Antibody variants against a STAS domain-containing protein

The target is a STAS domain-containing protein from Pseudomonadota: MQTLTIEDELTIFTAADQKPHLLAFLNSADDLEINLSKVEEMDTAGLQLLILIKREAAQADKKLRFVMHSKVVLEILELANLTTAFGDQVILAHNEE

The starting antibody Fv, numbered sequentially along each chain, is: VH: QVQLQESGPGLVKPSETLSLTCTVSGFSISDYSHHWVRQAPGKGLEWLGVIDFLGITFYNTPFTSRLTISVDTSKNQFSLKLSSVTAADTAVYYCARMGRYVIDHWGQGTLVTVSS VL: EIVLTQSPDFQSVTPKEKVTITCRASQSVGTSLHWYQQKPDQSPKLLIKHASTLHSGIPSRFSGSGSGTDFTLTINSLEAEDAATYYCQQQRNSQLTFGQGTKLEIK

A model of the two together, with the target as the first chain:
């Protein structure tokens, strides 16, 4: 199993740079994990990138999960009604305010 | 080798639609997000909006009702339409590429004058 | 909306002097602040990215510092070709804004 931690924001300003790294990560193993704990800003472009990567993983018969959702990630997933579709354990990063 | 080039009419009548195209070369348009920025004569830079490889757009808030940005990946082009223009929309319009989380390449700019 | 306020708006400077330009954000932008140089009749060019990282090909006399709300662009030993307008820029909350600009002229 391989784990990738997203180090930057997932926004309209970052998604194009994140895309090739996430796609290359899909080729690293058959059992994959993406850690979202450091995502402190996310918009609809970031969400669409995660949806794209999830679809690409499924098409390649890869097992992909998302873990350690930050508060901002959980909020946008709830607004988009996608918490269940991502199918992963929801763990809040230590958001001690 | 990386190039962005604005094209379109330099003169637009008030109340009409300003339309510009940016043609990119030396890279694939689908690998980056792309911006429009303008600069009125003697004034500072004003961000208009951005489009990404999925066609997702974000506009500067004052422009949300008048601005449309679109992309044609098969032509390596993205475009700007600004409706209902006035003299206040007279500016040099730049297209730009965002790479490595910053705008790293700019077109040369094209002056658009809004006048009768 | 995050407003970037630069200081000064204009400065006339002597070659070889040290020049400091400040940018203050109305809200924290972390280190997501970038600096651009625009010479007369030219497109802007990236100078400093992420508050302090020098862009490739930019002379080492340029430097940037700061985080949060207060940022500084410094030109050590100004050269005549540095006569330009300088802009800070931020991109939080899916909005991109520029400072109003700082124009430097050489005496």
């Amino acid at each position: 199993m391989q784990t990738l931690t997203i180090e930057d924001e997932l926004t309209i300003f970052t998604a194009a740079d994140q895309k090739p790294h996430l796609l290359a990560f899909l080729n690293s193993a058959d059992d994959l994990e993406i850690n979202l704990s450091k995502v402190e800003e996310m918009d609809t472009a970031g969400l669409q990138l995660l949806i794209l990567i999830k679809r690409e993983a499924a098409q390649a018969d890869k097992k992909l999960r998302f873990v350690m959702h930050s508060k901002v990630v959980l909020e946008i997933l709830e607004l988009a009604n996608l918490t269940t579709a991502f199918g992963d354990q929801v763990i809040l990063a230590h958001n001690e305010e | 080798q990386v190039q962005l080039q604005e094209s379109g009419p330099g003169l637009v009548k008030p109340s009409e639609t300003l339309s510009l195209t940016c043609t990119v070369s030396g890279f694939s348009i689908s690998d980056y997000s792309h911006h429009w920025v303008r600069q009125a004569p003697g004034k500072g830079l004003e961000w208009l909006g951005v489009i990404d490889f999925l066609g997702i757009t974000f506009y500067n808030t004052p422009f949300t009702s008048r601005l449309t940005i679109s992309v044609d990946t098969s032509k390596n082009q993205f475009s700007l339409k600004l409706s209902s223009v006035t003299a206040a929309d007279t500016a040099v319009y730049y297209c730009a590429r965002m790479g490595r989380y910053v705008i790293d390449h700019w077109g040369q700019g094209t002056l658009v004058t809004v006048s009768s | 909306e995050i407003v970037l306020t630069q200081s000064p708006d204009f400065q006339s400077v002597t070659p070889k002097e040290k020049v400091t330009i400040t940018c203050r954000a109305s809200q924290s932008v972390g280190t997501s602040l970038h600096w651009y140089q625009q010479k007369p009749d030219q497109s802007p060019k990236l100078l400093i990215k992420h508050a302090s990282t020098l862009h490739s090909g930019i002379p080492s006399r340029f430097s940037g510092s700061g985080s949060g709300t207060d940022f500084t662009l410094t030109i050590n030993s100004l050269e005549a070709e540095d006569a330009a307008t300088y802009y800070c820029q931020q991109q939080r909350n899916s909005q991109l804004t520029f400072g109003q600009g700082t124009k430097l002229e050489i005496k």

All structures and binding outcomes here are computed predictions, and none has been measured.

1. Problem: What does heavy F58W, in CDR-H2, do to the starting design? Solution: It makes binding less likely, by the model. The phenylalanine rests against target I12 and D43, whereas the tryptophan variant cannot be placed on the target with confidence. The larger ring may not fit there. The starting design remains the parent, the design on which the next trial builds.

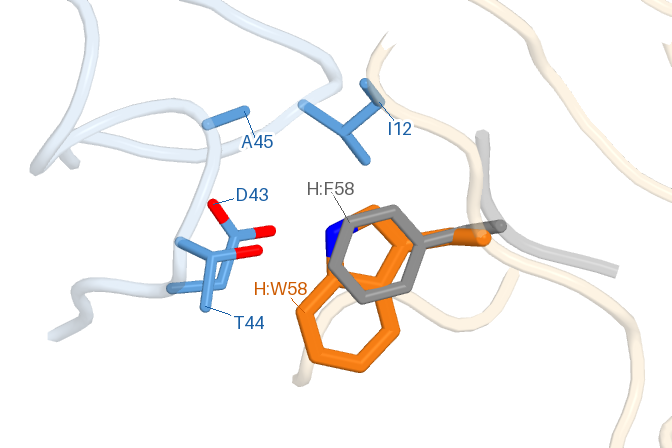
Heavy F58W is shown near target I12 and D43, with the old side chain gray, the new one orange and target residues blue. In every panel, a dashed line is a polar contact in that particular model; the text follows the consensus of the predictions, so the two can differ.

2. Problem: How does heavy G55D/light R92K, changing CDR-H2 and CDR-L3 together, compare with the parent? Solution: It is a better predicted binder. Heavy position 55 makes no lasting target contact as glycine or aspartate. Light R92 only grazes target E41, while the lysine forms a salt bridge with target E9. That charge pairing may help, but this trial cannot divide the credit. Both substitutions are carried forward.

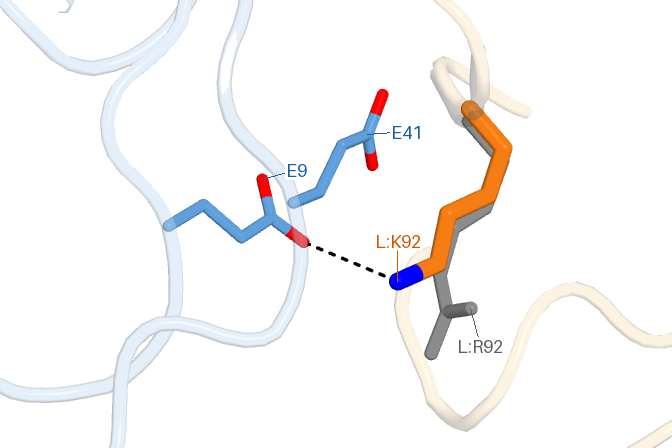
Light R92K is shown with target E9 and E41.

3. Problem: What follows from exchanging one ring for another in CDR-H1, with heavy H35F? Solution: The variant is a poorer predicted binder. Both rings lie against target F13, and heavy S33 even gains a hydrogen bond to the backbone of target I12, so the contacts do not explain the decline. Perhaps the smaller, polar histidine suits this space better. The parent stands.

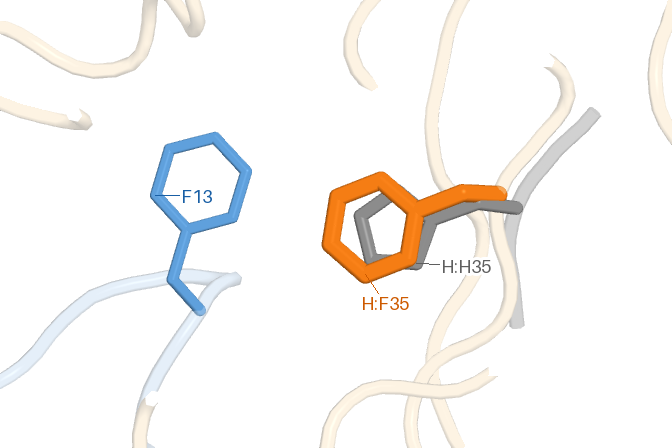
Heavy H35F appears beside target F13.

4. Problem: How does light Q91I, in CDR-L3, fare? Solution: By the model, it is far less likely to bind. The glutamine touches target F13, and with isoleucine no reliable complex emerges. A hydrophobic side chain might seem a natural partner for phenylalanine, but isoleucine branches close to the backbone and lacks the amide, and either difference could upset the fit. Glutamine stays.

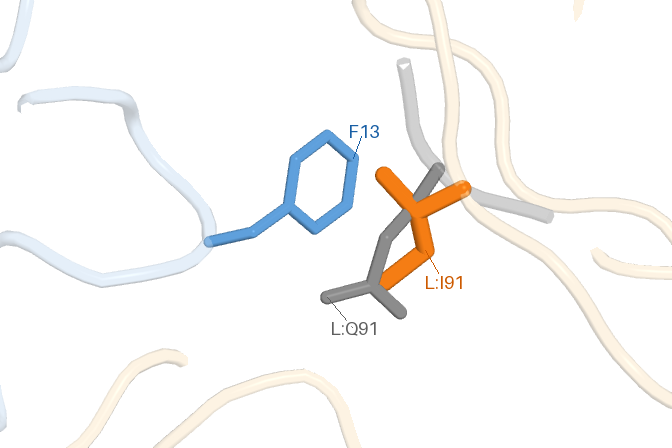
Light Q91I is drawn with target F13.

5. Problem: What happens when CDR-H3 takes the substitution heavy Y101L? Solution: Predicted binding becomes poorer. The tyrosine lies against target T14 and D17, and its backbone hydrogen-bonds to D17. Leucine keeps only the T14 contact, which suggests that it cannot cover this polar patch as the broad tyrosine ring does. The parent is unchanged.

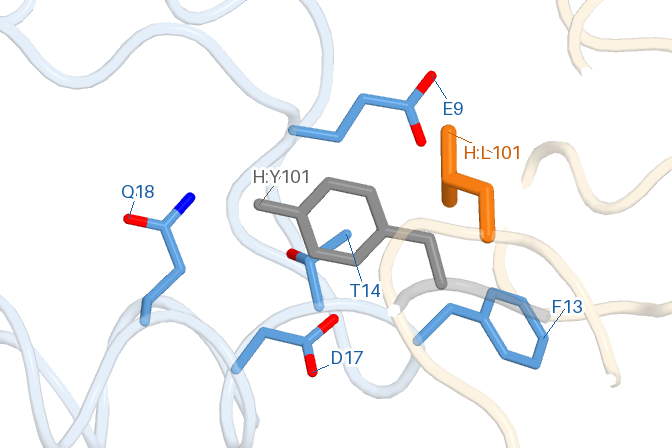
Heavy Y101L is shown among target E9, F13, T14, D17 and Q18.

6. Problem: Suppose an acid in CDR-H2 becomes aromatic, as in heavy D52Y: what then? Solution: The result is a much poorer predicted binder. The short aspartate sits against target I12, while the tyrosine variant finds no convincing placement. Crowding is a plausible cause, though there is no dependable structure to confirm it. Aspartate is retained.

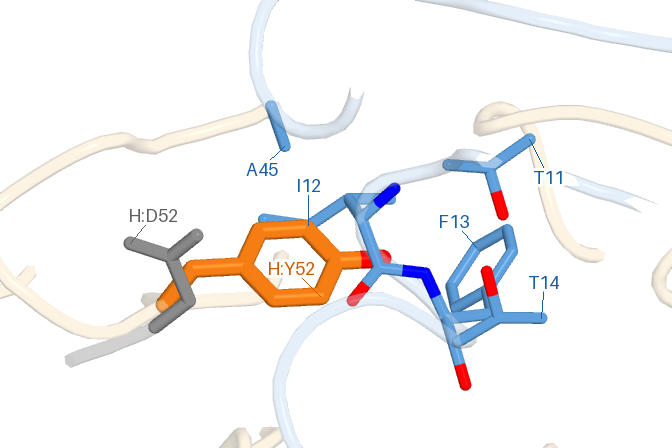
Heavy D52Y, with the variant laid onto the parent's pose, is shown near target T11, I12, F13, T14 and A45.

7. Problem: Does swapping isomers in CDR-L3, with light L96I, matter? Solution: Yes, the model rates this variant more likely to bind. Leucine and isoleucine both contact target F13, so no new partner explains the gain. Moving the branch point preserves size and hydrophobicity, and may simply seat the side chain better against the ring. This variant becomes the parent.

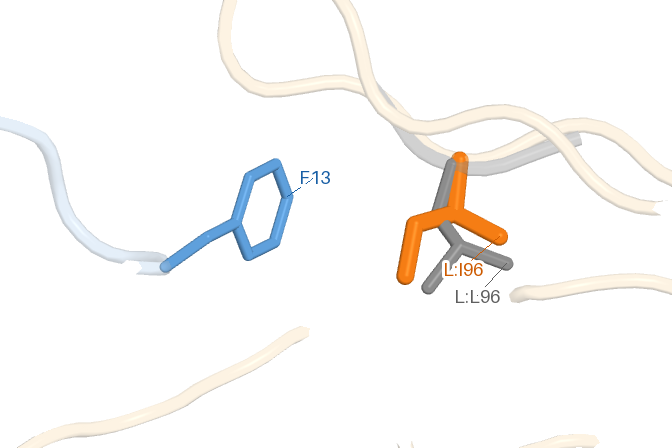
Light L96I is shown at target F13, with the old binder laid onto the new pose.

8. Problem: What is the effect of light S94L, in the same loop? Solution: Binding becomes far less likely, by the model. The serine hydrogen-bonds to target D43, and the leucine variant yields no trustworthy bound arrangement. Leucine has no hydroxyl to offer and would put a larger, greasy group beside a carboxylate, which probably accounts for the loss. The parent keeps serine.

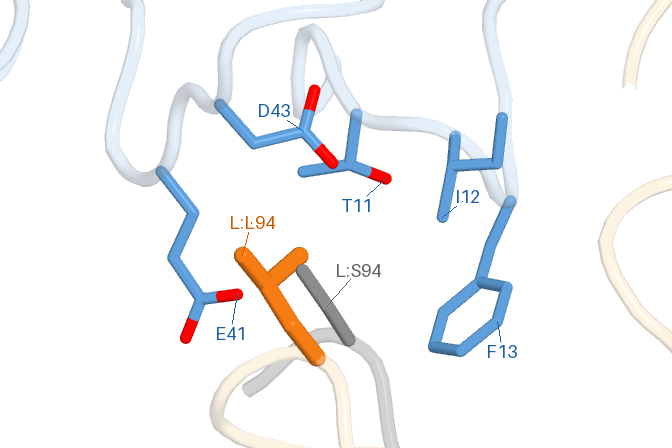
Light S94L appears with target I12, F13, E41 and D43.

9. Problem: Where does the CDR-H2 pair heavy D55I/I56Q rank against the parent? Solution: It is a poorer predicted binder. Neither residue at heavy position 55 engages the target steadily. Heavy I56 touches target I12, A45 and Q48, and glutamine holds the latter two but loses I12. That missing hydrophobic contact is a reasonable suspect, although the substitutions are not tested separately. Neither is kept.

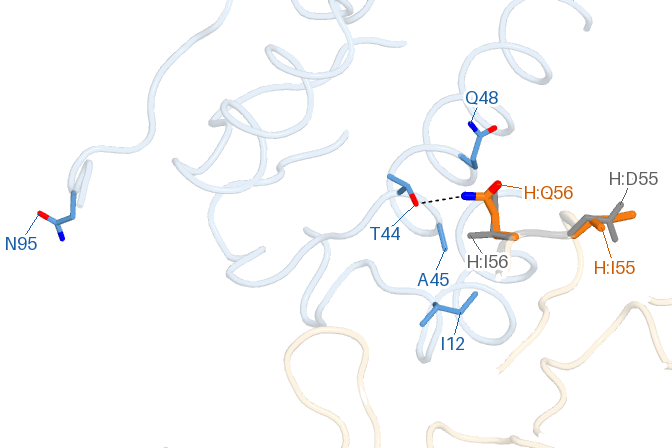
Heavy D55I/I56Q is shown near target I12, T44, A45 and Q48.

10. Problem: What comes of removing a CDR-H3 side chain through heavy R100G? Solution: The design is more likely to bind, by the model. The arginine hydrogen-bonds to target D17 through its backbone, and glycine does the same. The long, charged side chain thus appears dispensable, and glycine may let the loop settle more comfortably. The substitution joins the parent.

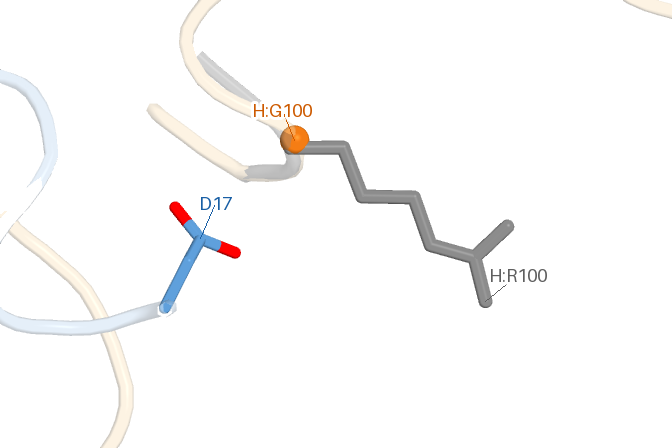
Heavy R100G is drawn beside target D17.

11. Problem: How does the design respond to heavy F53L, in CDR-H2? Solution: It becomes a far poorer predicted binder. The phenylalanine spans A15, A16 and K19 on a target helix, while leucine reaches only A16 and K19. Both side chains are hydrophobic, so the breadth of the flat ring is probably what this surface favors. Phenylalanine remains.

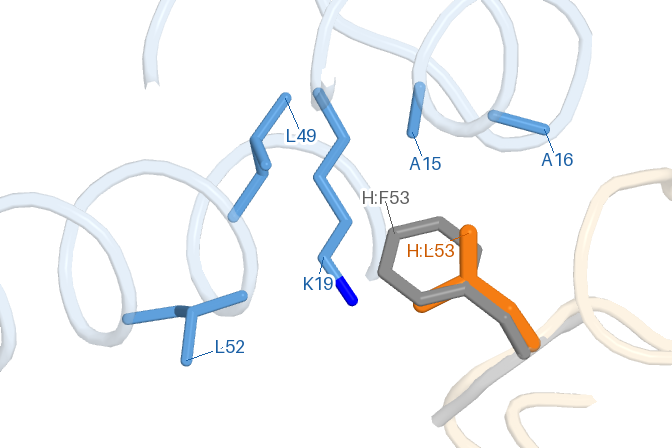
Heavy F53L is shown with target A15, A16, K19, L49 and L52.

12. Problem: What does a different aromatic ring do in CDR-H3, as in heavy Y101H? Solution: It lowers the modelled likelihood of binding. In the current parent, the tyrosine touches and hydrogen-bonds to target D8, besides its contacts with target T14 and D17. Histidine loses D8, keeps the rest and adds a hydrogen bond to D17. Since leucine also falls short here, the position seems to favor tyrosine's size and reach. The parent stands.

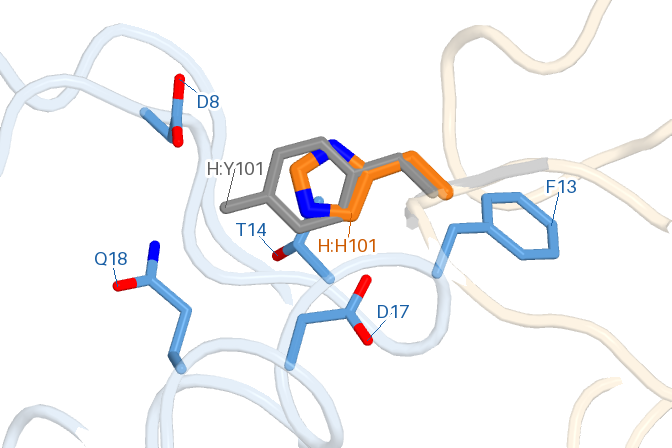
Heavy Y101H appears among target D8, F13, T14, D17 and Q18.

13. Problem: What if light K92R returns this CDR-L3 position to its starting residue? Solution: Predicted binding is about the same. The parent's lysine now pairs with target E41, and arginine forms salt bridges with both target E9 and E41, while heavy Y101 loses its contacts with target D8. These changes may offset each other, or each may matter little. Either positive residue seems to serve, hinting that heavy G55D contributes in trial 2, though the parent has since changed. Lysine is retained.

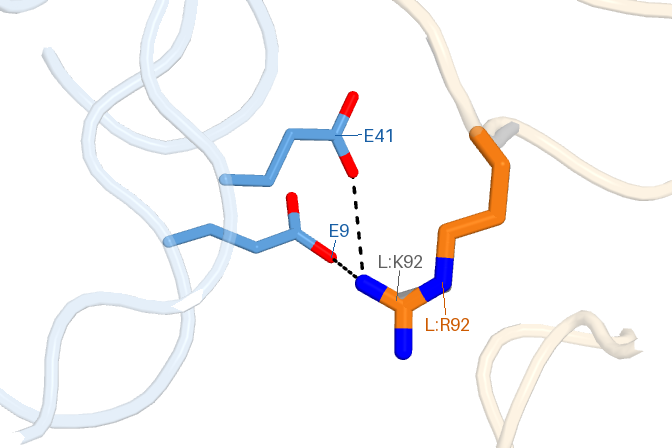
Light K92R is drawn with target E9 and E41.

14. Problem: How does heavy M98W, in CDR-H3, compare? Solution: The model finds it less likely to bind. Methionine leans on target F13, and tryptophan preserves that contact while adding a hydrogen bond to the F13 backbone. The contacts alone do not account for the result, but a rigid double ring may fit less easily than a flexible chain. Methionine stays.

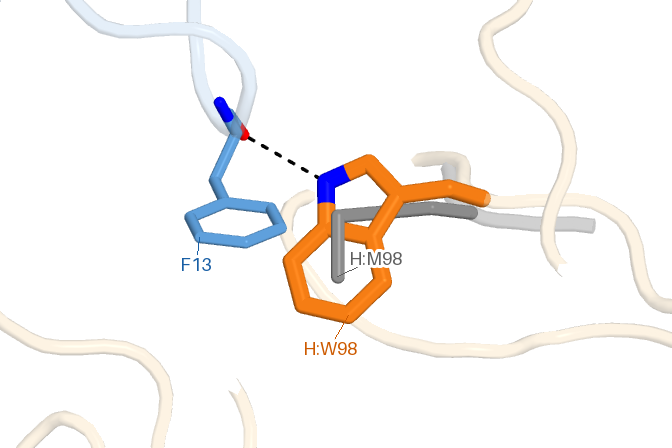
Heavy M98W is shown next to target F13.

15. Problem: What about a smaller polar residue in CDR-L3, with light Q91T? Solution: This is a much poorer predicted binder. Threonine, like glutamine, touches target F13, but the interface shifts around it. Heavy H35 loses target F13, heavy I56 loses target I12, and heavy Y101 trades its packing against target D8 for E9 and F13. The backbone of heavy S30 also gains a hydrogen bond to target K19. Threonine and isoleucine both branch near the backbone and both fare badly, suggesting a need for glutamine's longer shape or its amide. The substitution is dropped.

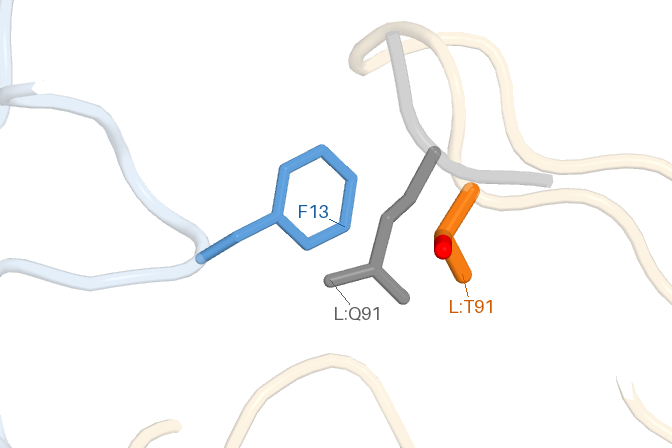
Light Q91T appears beside target F13.

16. Problem: Does adding a positive charge to CDR-L3, through light N93K, change the picture? Solution: The variant is about as likely to bind as the parent, by the model. Both residues hydrogen-bond to target E41 through the backbone, and the lysine forms no salt bridge, which may be why the exchange matters little. The parent keeps asparagine.

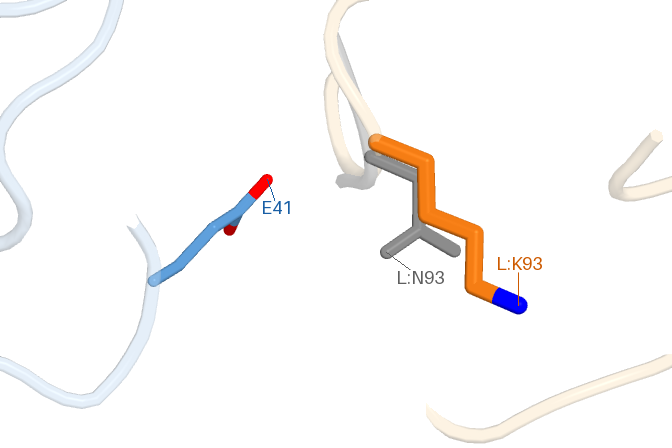
Light N93K is shown with target E41.

The best design overall is the one from trial 10, carrying heavy G55D/R100G and light R92K/L96I. It is a far better predicted binder than the start, and its interface is modelled with moderate confidence.

Its sequence is: VH: QVQLQESGPGLVKPSETLSLTCTVSGFSISDYSHHWVRQAPGKGLEWLGVIDFLDITFYNTPFTSRLTISVDTSKNQFSLKLSSVTAADTAVYYCARMGGYVIDHWGQGTLVTVSS VL: EIVLTQSPDFQSVTPKEKVTITCRASQSVGTSLHWYQQKPDQSPKLLIKHASTLHSGIPSRFSGSGSGTDFTLTINSLEAEDAATYYCQQQKNSQITFGQGTKLEIK

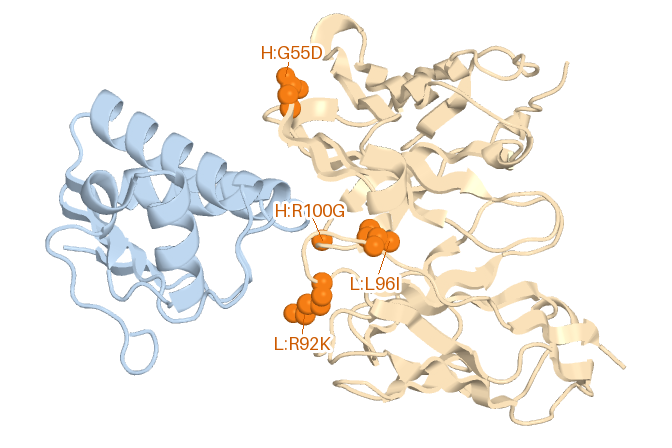
The whole final complex is shown with the target pale blue, the binder pale orange and the side chains that differ from the start as orange spheres.

What, then, does this target want from a binder? The predictions favor a closely fitted pocket around target F13, made of heavy H35, W47 and M98 with light Q91 and I96. Shape seems to count for more than added hydrophobicity: isoleucine outranks leucine at light 96, yet glutamine far outranks isoleucine at light 91. Next door, target I12 is met by heavy V50, D52, I56 and F58. The broad rings of heavy F53, over target A15, A16 and K19, and heavy Y101, over target D8, T14 and D17, are preferred to the smaller replacements tried.

Near the target's acidic residues, the predictions favor a small hydrogen-bonding side chain at light 94 for target D43, and accept lysine or arginine at light 92 for target E41. Where the backbone makes the bond, the side chain need not contribute: light 93 tolerates lysine, and heavy 100 does better as glycine. They argue against extra bulk at heavy 35, 52, 58 and 98, branching near the backbone at light 91, leucine at light 94, and the pair heavy D55I/I56Q.